Student: The target is the ribosomal silencing factor RsfS: MAGVSGDTELIKNMIVSIIDQNKGHDIVTFDVQNKTIIAKYMIIASGDSSRHVKALAEHVIKSLKPHDKADVEGMDEGNWVIVNFQGIMVHIFRPEVREYYKIEELWN

The starting binder is a nanobody, numbered sequentially along its chain: QVQLQESGGGLVQAGGSLRLSCAASGNIDSFNDMGWYRQAPGKEREFVAGILIFITIYADSVKGRFTISRDNAKNTVYLQMNSLKPEDTAVYYCAAAAKSRNERYWGQGTQVTVSS

Folding the sequences together gives this model.
């Protein structure tokens, strides 16, 4: 068991697992701590539909409740939901919206 | 060499407003984003607000009360803080990052104190 390493990395790994278990796909993770000021980690994933994107976001938010409250944007439409938690920024997209914005190319 | 210079901190009563500024100078052409973090005594430094290209992001605790903006001509970012609460008391740090350099840059911090 990791003794003193950051809880942030453990929570990031939990979020990835939740998305994967609930059939989110094309999941990528970036360590962006030194590339942007808005996050330490960025997780980007796709859902099959607006309903699936919202469901994925809801699972993530629910998993974070025991720790603290997450910041959420875009839930009403479900085309691009952003969940922010303690330096972890989760982007859940419909695939065509993800392709349009290409946000992960900022980190290559 | 990059330098970030904060200004606008101070003492204000609860319910009041302050506007923070951060001017960037030096080799700044490669910045992806700019924003603000804060650190209260005995706590870890926490994110407040940031601008990345077309995205503005706020911590939930400040959403609706704080507004971040950027003047690219002056290489300056602003944080308008309204409806201030004692819980907003902290040292506020300007932050910037450049993808091409894999580095974060920090200002020296400016104290904001909100009295009840």
């Amino acid at each position: 068991m990791a003794g003193v390493s950051g809880d942030t990395e453990l929570i990031k790994n939990m979020i990835v697992s939740i998305i994967d278990q609930n059939k989110g796909h094309d999941i990528v993770t970036f360590d962006v701590q030194n590339k942007t000021i808005i996050a330490k980690y960025m997780i980007i994933a796709s859902g099959d539909s607006s309903r699936h994107v919202k469901a994925l976001a809801e699972h993530v938010i629910k998993s974070l409740k025991p720790h603290d409250k997450a910041d959420v944007e875009g839930m009403d439409e479900g085309n691009w939901v952003i969940v922010n938690f303690q330096g972890i920024m989760v982007h859940i997209f419909r695939p065509e919206v993800r392709e349009y914005y290409k946000i992960e190319e900022l980190w290559n | 060499q990059v330098q970030l210079q904060e200004s606008g901190g101070g003492l204000v009563q609860a319910g009041g407003s302050l506007r923070l500024s951060c001017a960037a100078s030096g080799n700044i052409d490669s910045f992806n984003d700019m924003g603000w973090y804060r650190q209260a005594p005995g706590k870890e430094r926490e994110f407040v607000a940031g601008i990345l290209i077309f995205i503005t992001i706020y911590a939930d605790s400040v959403k609706g009360r704080f507004t971040i903006s950027r003047d690219n001509a002056k290489n300056t970012v602003y944080l308008q803080m309204n409806s201030l609460k004692p819980e907003d008391t902290a040292v506020y740090y300007c932050a910037a990052a450049a993808k091409s350099r894999n580095e974060r840059y920090w200002g020296q911090g400016t104290q904001v104190t909100v009295s009840s």

Where do they meet?

Tutor: The site spans the target's Asn34–Ile38 loop, strands bearing Trp80 and Met89, and helical residues Tyr101, Leu106 and Trp107. All structures and binding changes here are computed, with nothing measured. Each trial alters the best binder so far, the parent sequence.

Student: The first trial pairs G35A with N102R. The binder's Gly35 grazes target Ile37, and its Asn102 grazes Asn34 and Lys35. Is the variant a weaker or stronger partner?

Tutor: Far weaker, by prediction, with no reliable placement on the target. Alanine may crowd the loop, or arginine may repel Lys35.

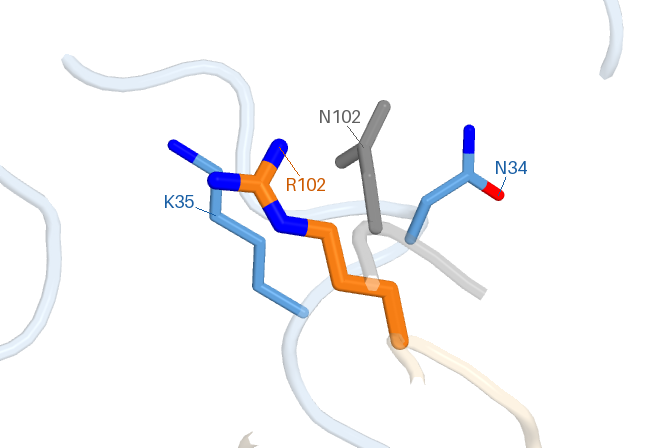
N102R beside target Asn34 and Lys35, with the old side chain gray, the new one orange and target residues blue. Here and below, any dashes link polar atoms that lie close in one sampled model; the description keeps to bonds found in a majority of the models.

Student: In CDR3, Arg104 lies against target Ile37 and hydrogen-bonds to the backbone of Gln33, Thr36 and Ala39. Would R104F compromise the hold?

Tutor: Unlikely; the hold is predicted to tighten, so this becomes the parent sequence. Phe104 rests on target Asn34 and Thr36. Those hydrogen bonds go, along with some framework contacts to Ile37 and Ile38, but a ring may cover the loop at less cost in shed water.

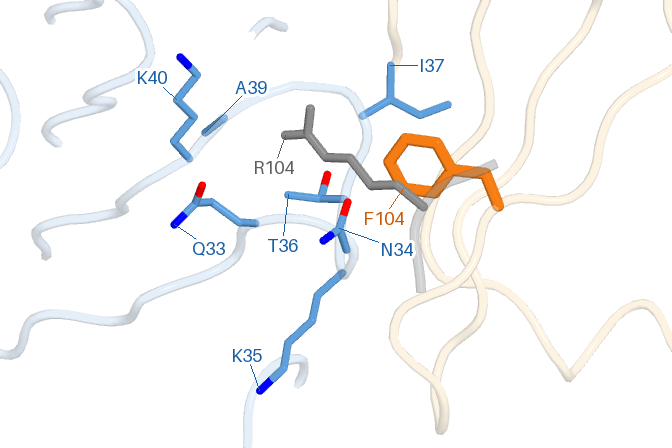
R104F with the target loop from Gln33 to Lys40.

Student: Gly50, in CDR2, just brushes target Ile38. Does G50L weaken or strengthen the grip?

Tutor: It weakens the predicted grip greatly, leaving no dependable arrangement. There is probably no room for leucine.

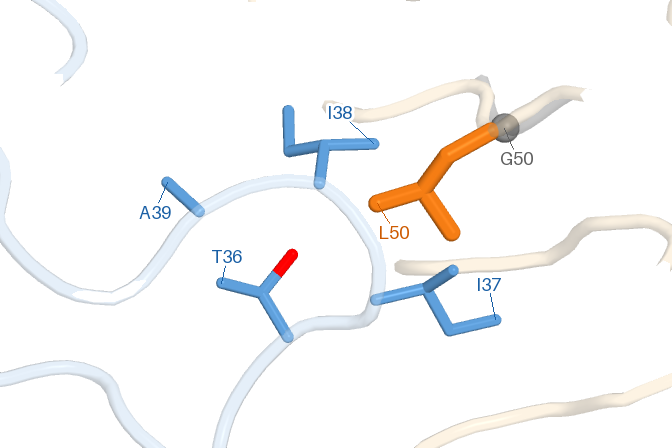
G50L laid onto the earlier pose, near target Ile37 and Ile38.

Student: Take I53R, I57T and R101E. Binder Ile53 skims target Leu106, Ile57 contacts Ile38 and Met89, and Arg101 has no lasting partner. Would one anticipate poorer binding?

Tutor: No, better binding is anticipated, and all three carry forward. Arg53 lies against target Leu106 and hydrogen-bonds to Tyr101's backbone. Thr57 keeps Ile38 but loses Met89, Glu101 stays unengaged, and Phe104 leaves Thr36. Arginine's reach may help, though its share cannot be separated.

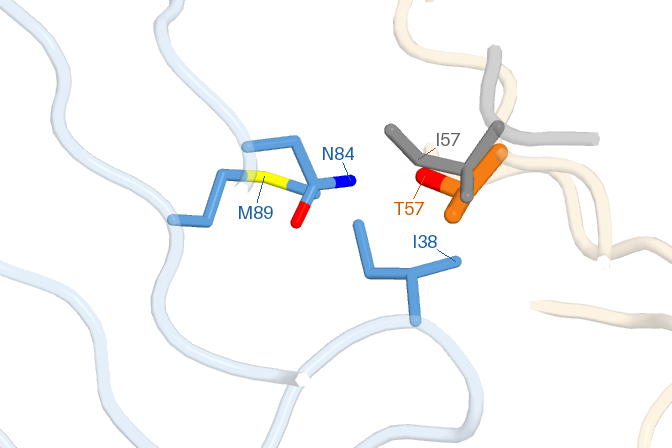
I57T with target Ile38, Asn84 and Met89.

Student: Next come I55T, T56R and F104I. Binder Ile55 nestles against target Ile38, Trp80 and Met89, Thr56 grazes Glu73, and Phe104 covers Asn34 and Ile37. Gain or loss?

Tutor: A predicted loss. Thr55 only skims Trp80 and Ile82, Arg56 forms no salt bridge, and Ile104 keeps the ring's partners. Reduced hydrophobic packing at 55 may outweigh the loop contacts regained elsewhere.

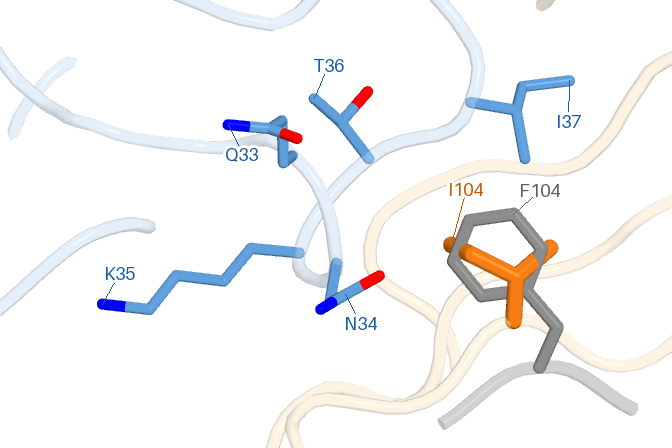
F104I with target Asn34, Thr36 and Ile37.

Student: Binder Leu52 sits against target Ile38, Leu106 and Trp107, Gly35 grazes Ile37, and Phe104 covers the loop. Do G35N, L52F and F104G together reduce binding?

Tutor: Yes, sharply in the prediction, and the complex becomes uncertain. Crowding at 35 or 52, or losing the ring at 104, could each contribute.

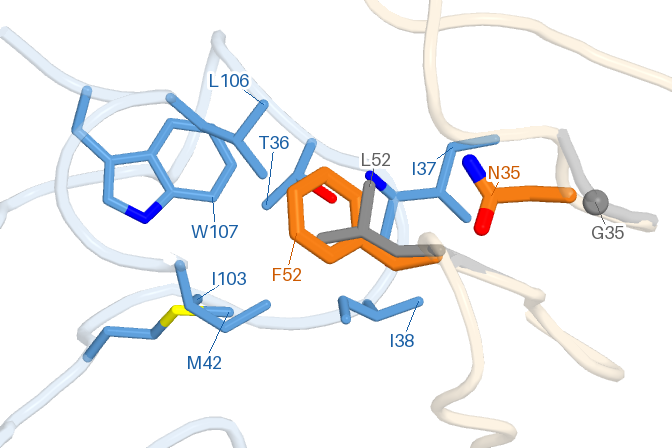
L52F and G35N laid onto the earlier pose, near target Ile37, Ile38, Leu106 and Trp107.

Student: L52I alone changes the leucine on that hydrophobic trio. Is this a weaker or stronger partner?

Tutor: Weaker, the prediction suggests. Ile52 keeps all three neighbors, while binder Ile55 gains target His91 and Phe104 loses Asn34. The contacts hardly explain it; branching nearer the backbone may fit less well.

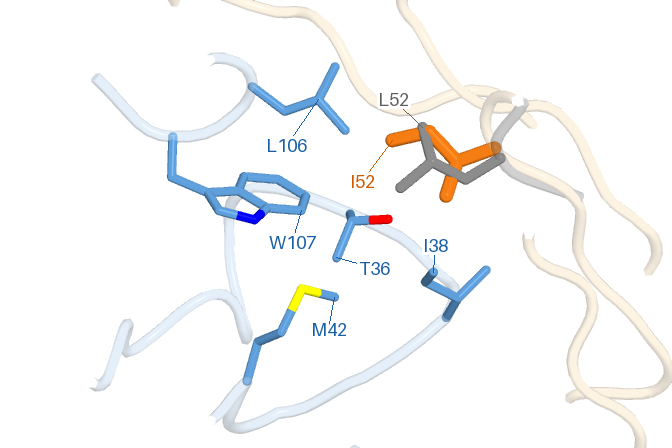
L52I among target Ile38, Leu106 and Trp107.

Student: Gly50 brushes target Ile37 and Ile38, which Leu52 also meets. Would G50S with L52M compromise the hold?

Tutor: Yes, a severe loss is expected, with no trustworthy binding geometry. Even serine may be too large at 50, though methionine could share the blame.

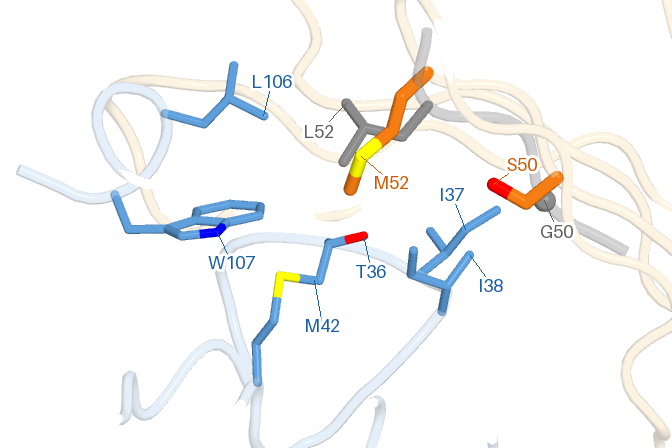
L52M and G50S near target Ile37, Ile38, Leu106 and Trp107.

Student: Consider N32F, D33S and L52F. In CDR1, Asn32 skims target Leu106, while Asp33 lies against and hydrogen-bonds to Thr36 and Ile37, the latter through its backbone. Leu52 has its usual trio. What happens to the grip?

Tutor: The modelled grip weakens greatly. Phe32 finds no steady partner, Ser33 keeps the hydrogen bonds but loses packing on Ile37, and Phe52 retains the trio. So much survives that the size of the loss is unexplained.

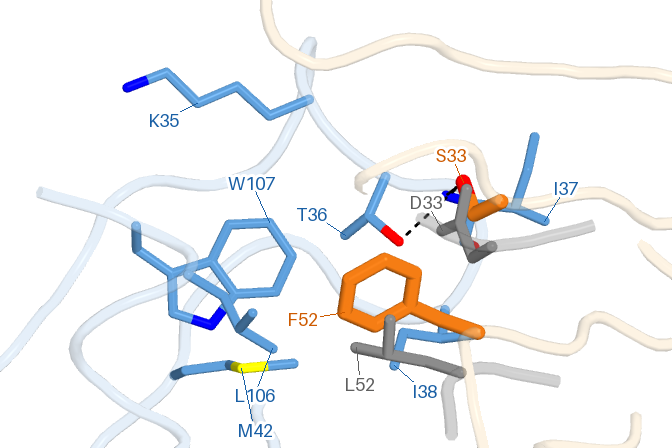
L52F and D33S with target Thr36, Ile37, Ile38, Leu106 and Trp107.

Student: G50H replaces the glycine beside target Ile37 and Ile38. Would one anticipate poorer binding?

Tutor: Yes, far poorer binding is anticipated, and no convincing complex emerges. As with leucine and serine, a side chain here probably obstructs the loop's approach.

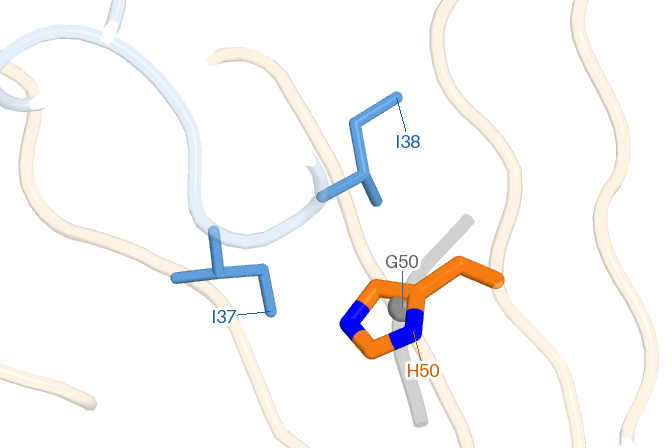
G50H beside target Ile37 and Ile38.

Student: With Leu52 on its hydrophobic patch and Asn102 against target Asn34, is L52E plus N102Q a gain or a loss?

Tutor: A large predicted loss. Glu52 keeps Ile38 but loses Leu106 and Trp107, and Gln102 merely grazes Asn34 and Lys35. A carboxylate probably suits that oily patch poorly.

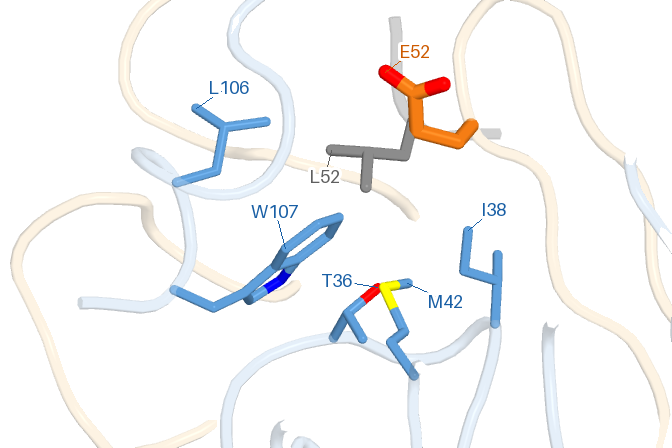
L52E near target Ile38, Leu106 and Trp107.

Student: Leu52 and Ile55 share target Ile38, with Ile55 also meeting Trp80 and Met89. Do L52V and I55L reduce binding?

Tutor: Yes, greatly, as computed. Val52 appears too short to reach Leu106 and Trp107, while Leu55 trades Met89 for His91. Hydrophobicity alone seems insufficient.

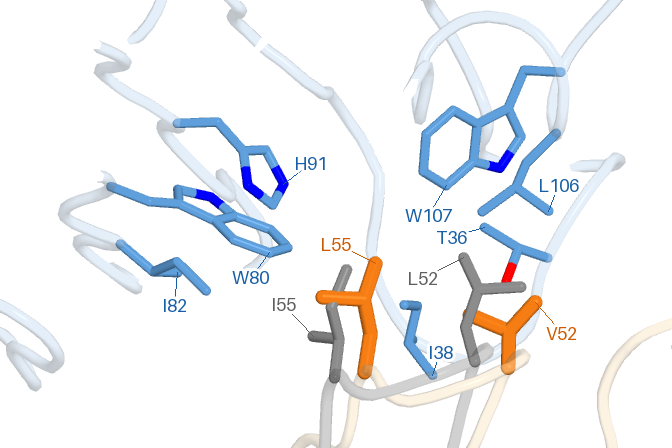
I55L and L52V with target Ile38, Trp80, His91, Leu106 and Trp107.

Student: Binder Phe54 leans on target Tyr101, and Ile55 on Ile38, Trp80 and Met89. Do F54L and I55N make a weaker or stronger partner?

Tutor: A much weaker one, by prediction. Leu54 still meets Tyr101, but Asn55 only brushes its neighbors. As with threonine, polarity at 55 is the likelier cause, despite a new hydrogen bond from binder Thr57 to Ile38's backbone.

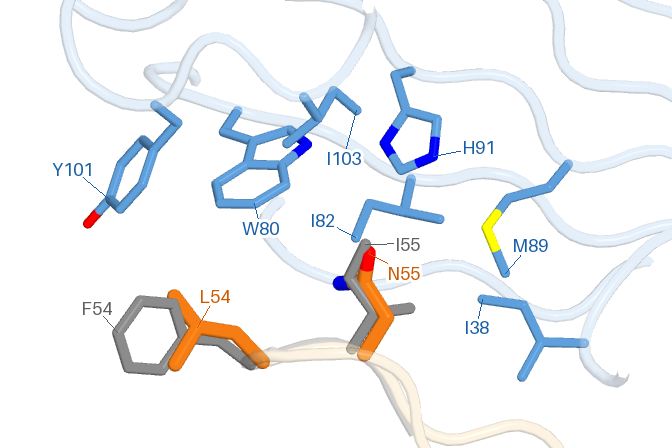
I55N and F54L with target Ile38, Trp80, Met89 and Tyr101.

Student: Asn102 rests on target Asn34. Would N102D compromise the hold?

Tutor: Unlikely; the predicted hold is about the same, and the parent sequence stays. The similarly shaped Asp102 keeps that contact without forming a salt bridge to Lys35.

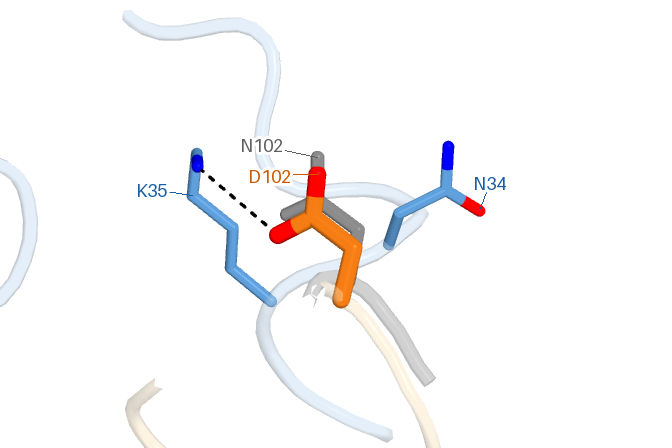
N102D beside target Asn34 and Lys35.

Student: Phe104 covers target Asn34 and Ile37. Does F104Y weaken or strengthen the grip?

Tutor: Neither; the modelled grip is essentially unchanged, so phenylalanine stays. Tyr104 keeps Ile37 but loses Asn34, and its hydroxyl apparently adds nothing.

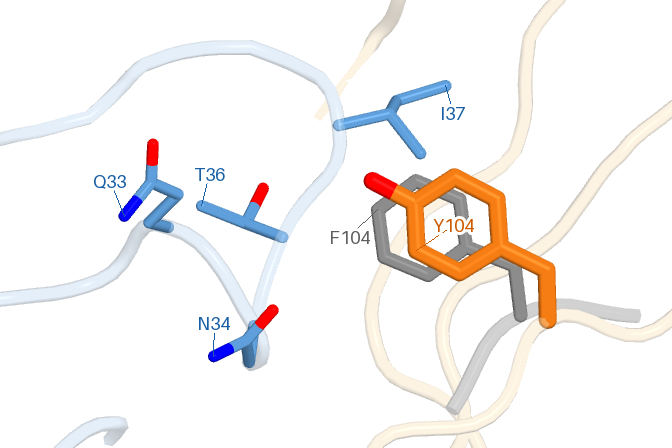
F104Y with target Asn34, Thr36 and Ile37.

Student: Asp33 hydrogen-bonds to target Thr36 and Ile37's backbone. Would one anticipate poorer binding with D33E?

Tutor: Yes, much poorer binding is anticipated, with no credible placement. The charge is unchanged, so the extra methylene probably pushes the carboxylate out of position.

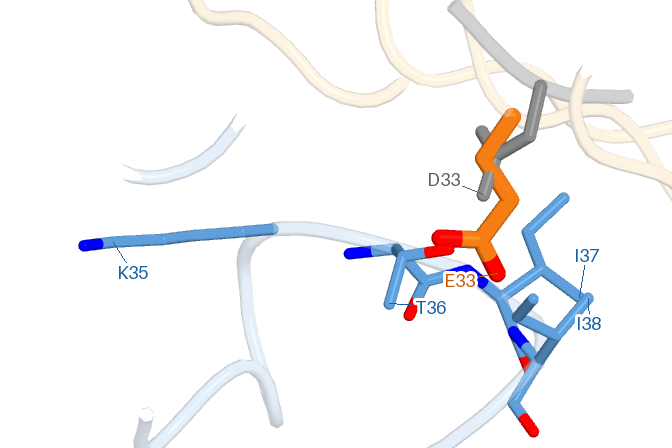
D33E laid onto the earlier pose, near target Thr36 and Ile37.

Student: Phe54 leans on target Tyr101, and Ala98 in CDR3 grazes Lys35. Is F54D with A98L a gain or a loss?

Tutor: A predicted gain, and both enter the parent sequence. Asp54 has no steady contact and Leu98 only skims Asn34. However, binder Asn32 gains a hydrogen bond to Lys35's backbone, Arg53 reaches Ile103, and Asn102 meets Lys35. The benefit may be indirect, and neither replacement can be credited alone.

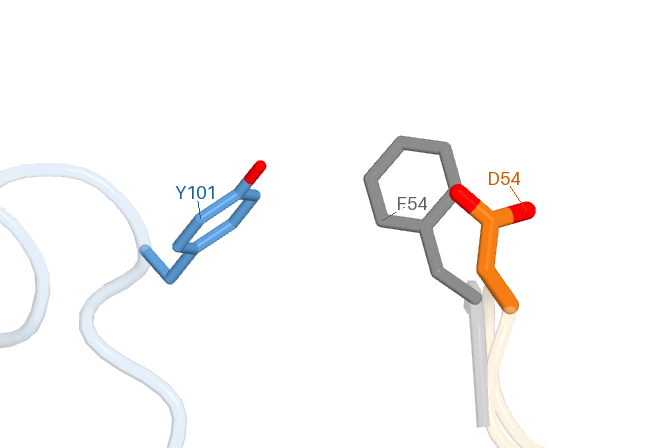
F54D beside target Tyr101.

Student: Binder Asn32 now hydrogen-bonds to target Lys35's backbone, Arg53 to Tyr101's backbone, and Thr57 to Asn84. Do N32L, R53I and T57V reduce binding?

Tutor: Yes, predicted binding falls. Leu32 meets Trp107, Ile53 just skims Leu106, and Val57 keeps Ile38. All three hydrogen bonds vanish, along with several CDR3 contacts to the loop, and the nonpolar substitutes apparently cannot compensate.

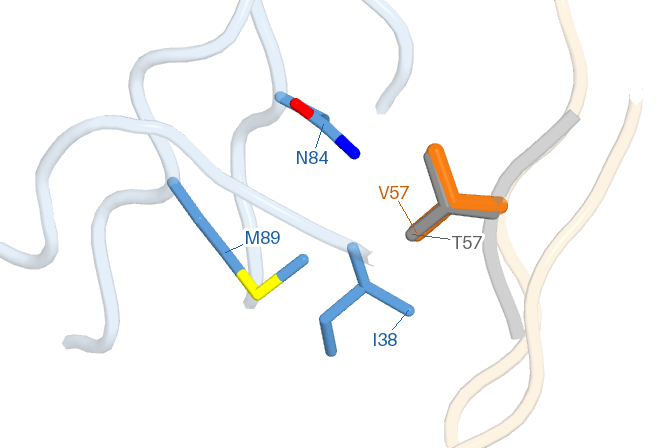
T57V with target Ile38, Asn84 and Met89.

Student: Which design is best overall?

Tutor: The one carrying I53R, F54D, I57T, A98L, R101E and R104F. It is predicted to bind far better than the start, with a confidently modelled interface.

Its sequence is: QVQLQESGGGLVQAGGSLRLSCAASGNIDSFNDMGWYRQAPGKEREFVAGILRDITTYADSVKGRFTISRDNAKNTVYLQMNSLKPEDTAVYYCAAALKSENEFYWGQGTQVTVSS

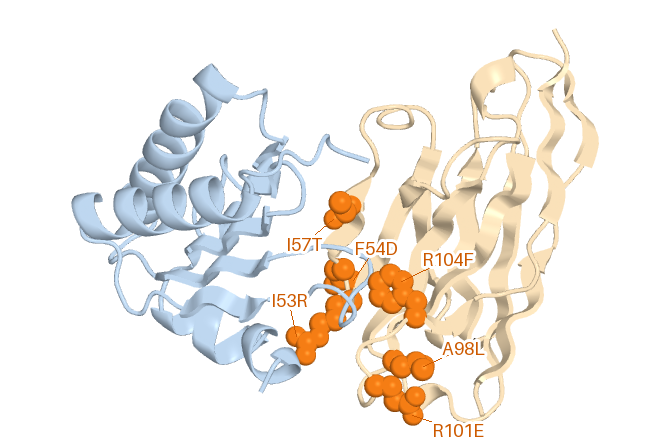
The whole final complex, with the target pale blue, the binder pale orange and side chains that differ from the start as orange spheres.

Student: What does this target want from a binder?

Tutor: The predictions favor well-fitted hydrophobic side chains around target Ile38: binder Leu52 toward Leu106 and Trp107, and Ile55 toward Trp80 and Met89. Along the target's Asn34–Ile37 stretch, they favor the short Asp33 and an aromatic ring at 104. Hydrogen-bonding Asn32, Arg53 and Thr57 are favored as a group, while the ring at 54 appears dispensable.

They argue against a side chain at 50, lengthening Asp33, reshaping or charging Leu52, and polar residues at 55. Gly35 also seems safest kept, although it is only ever changed alongside other residues.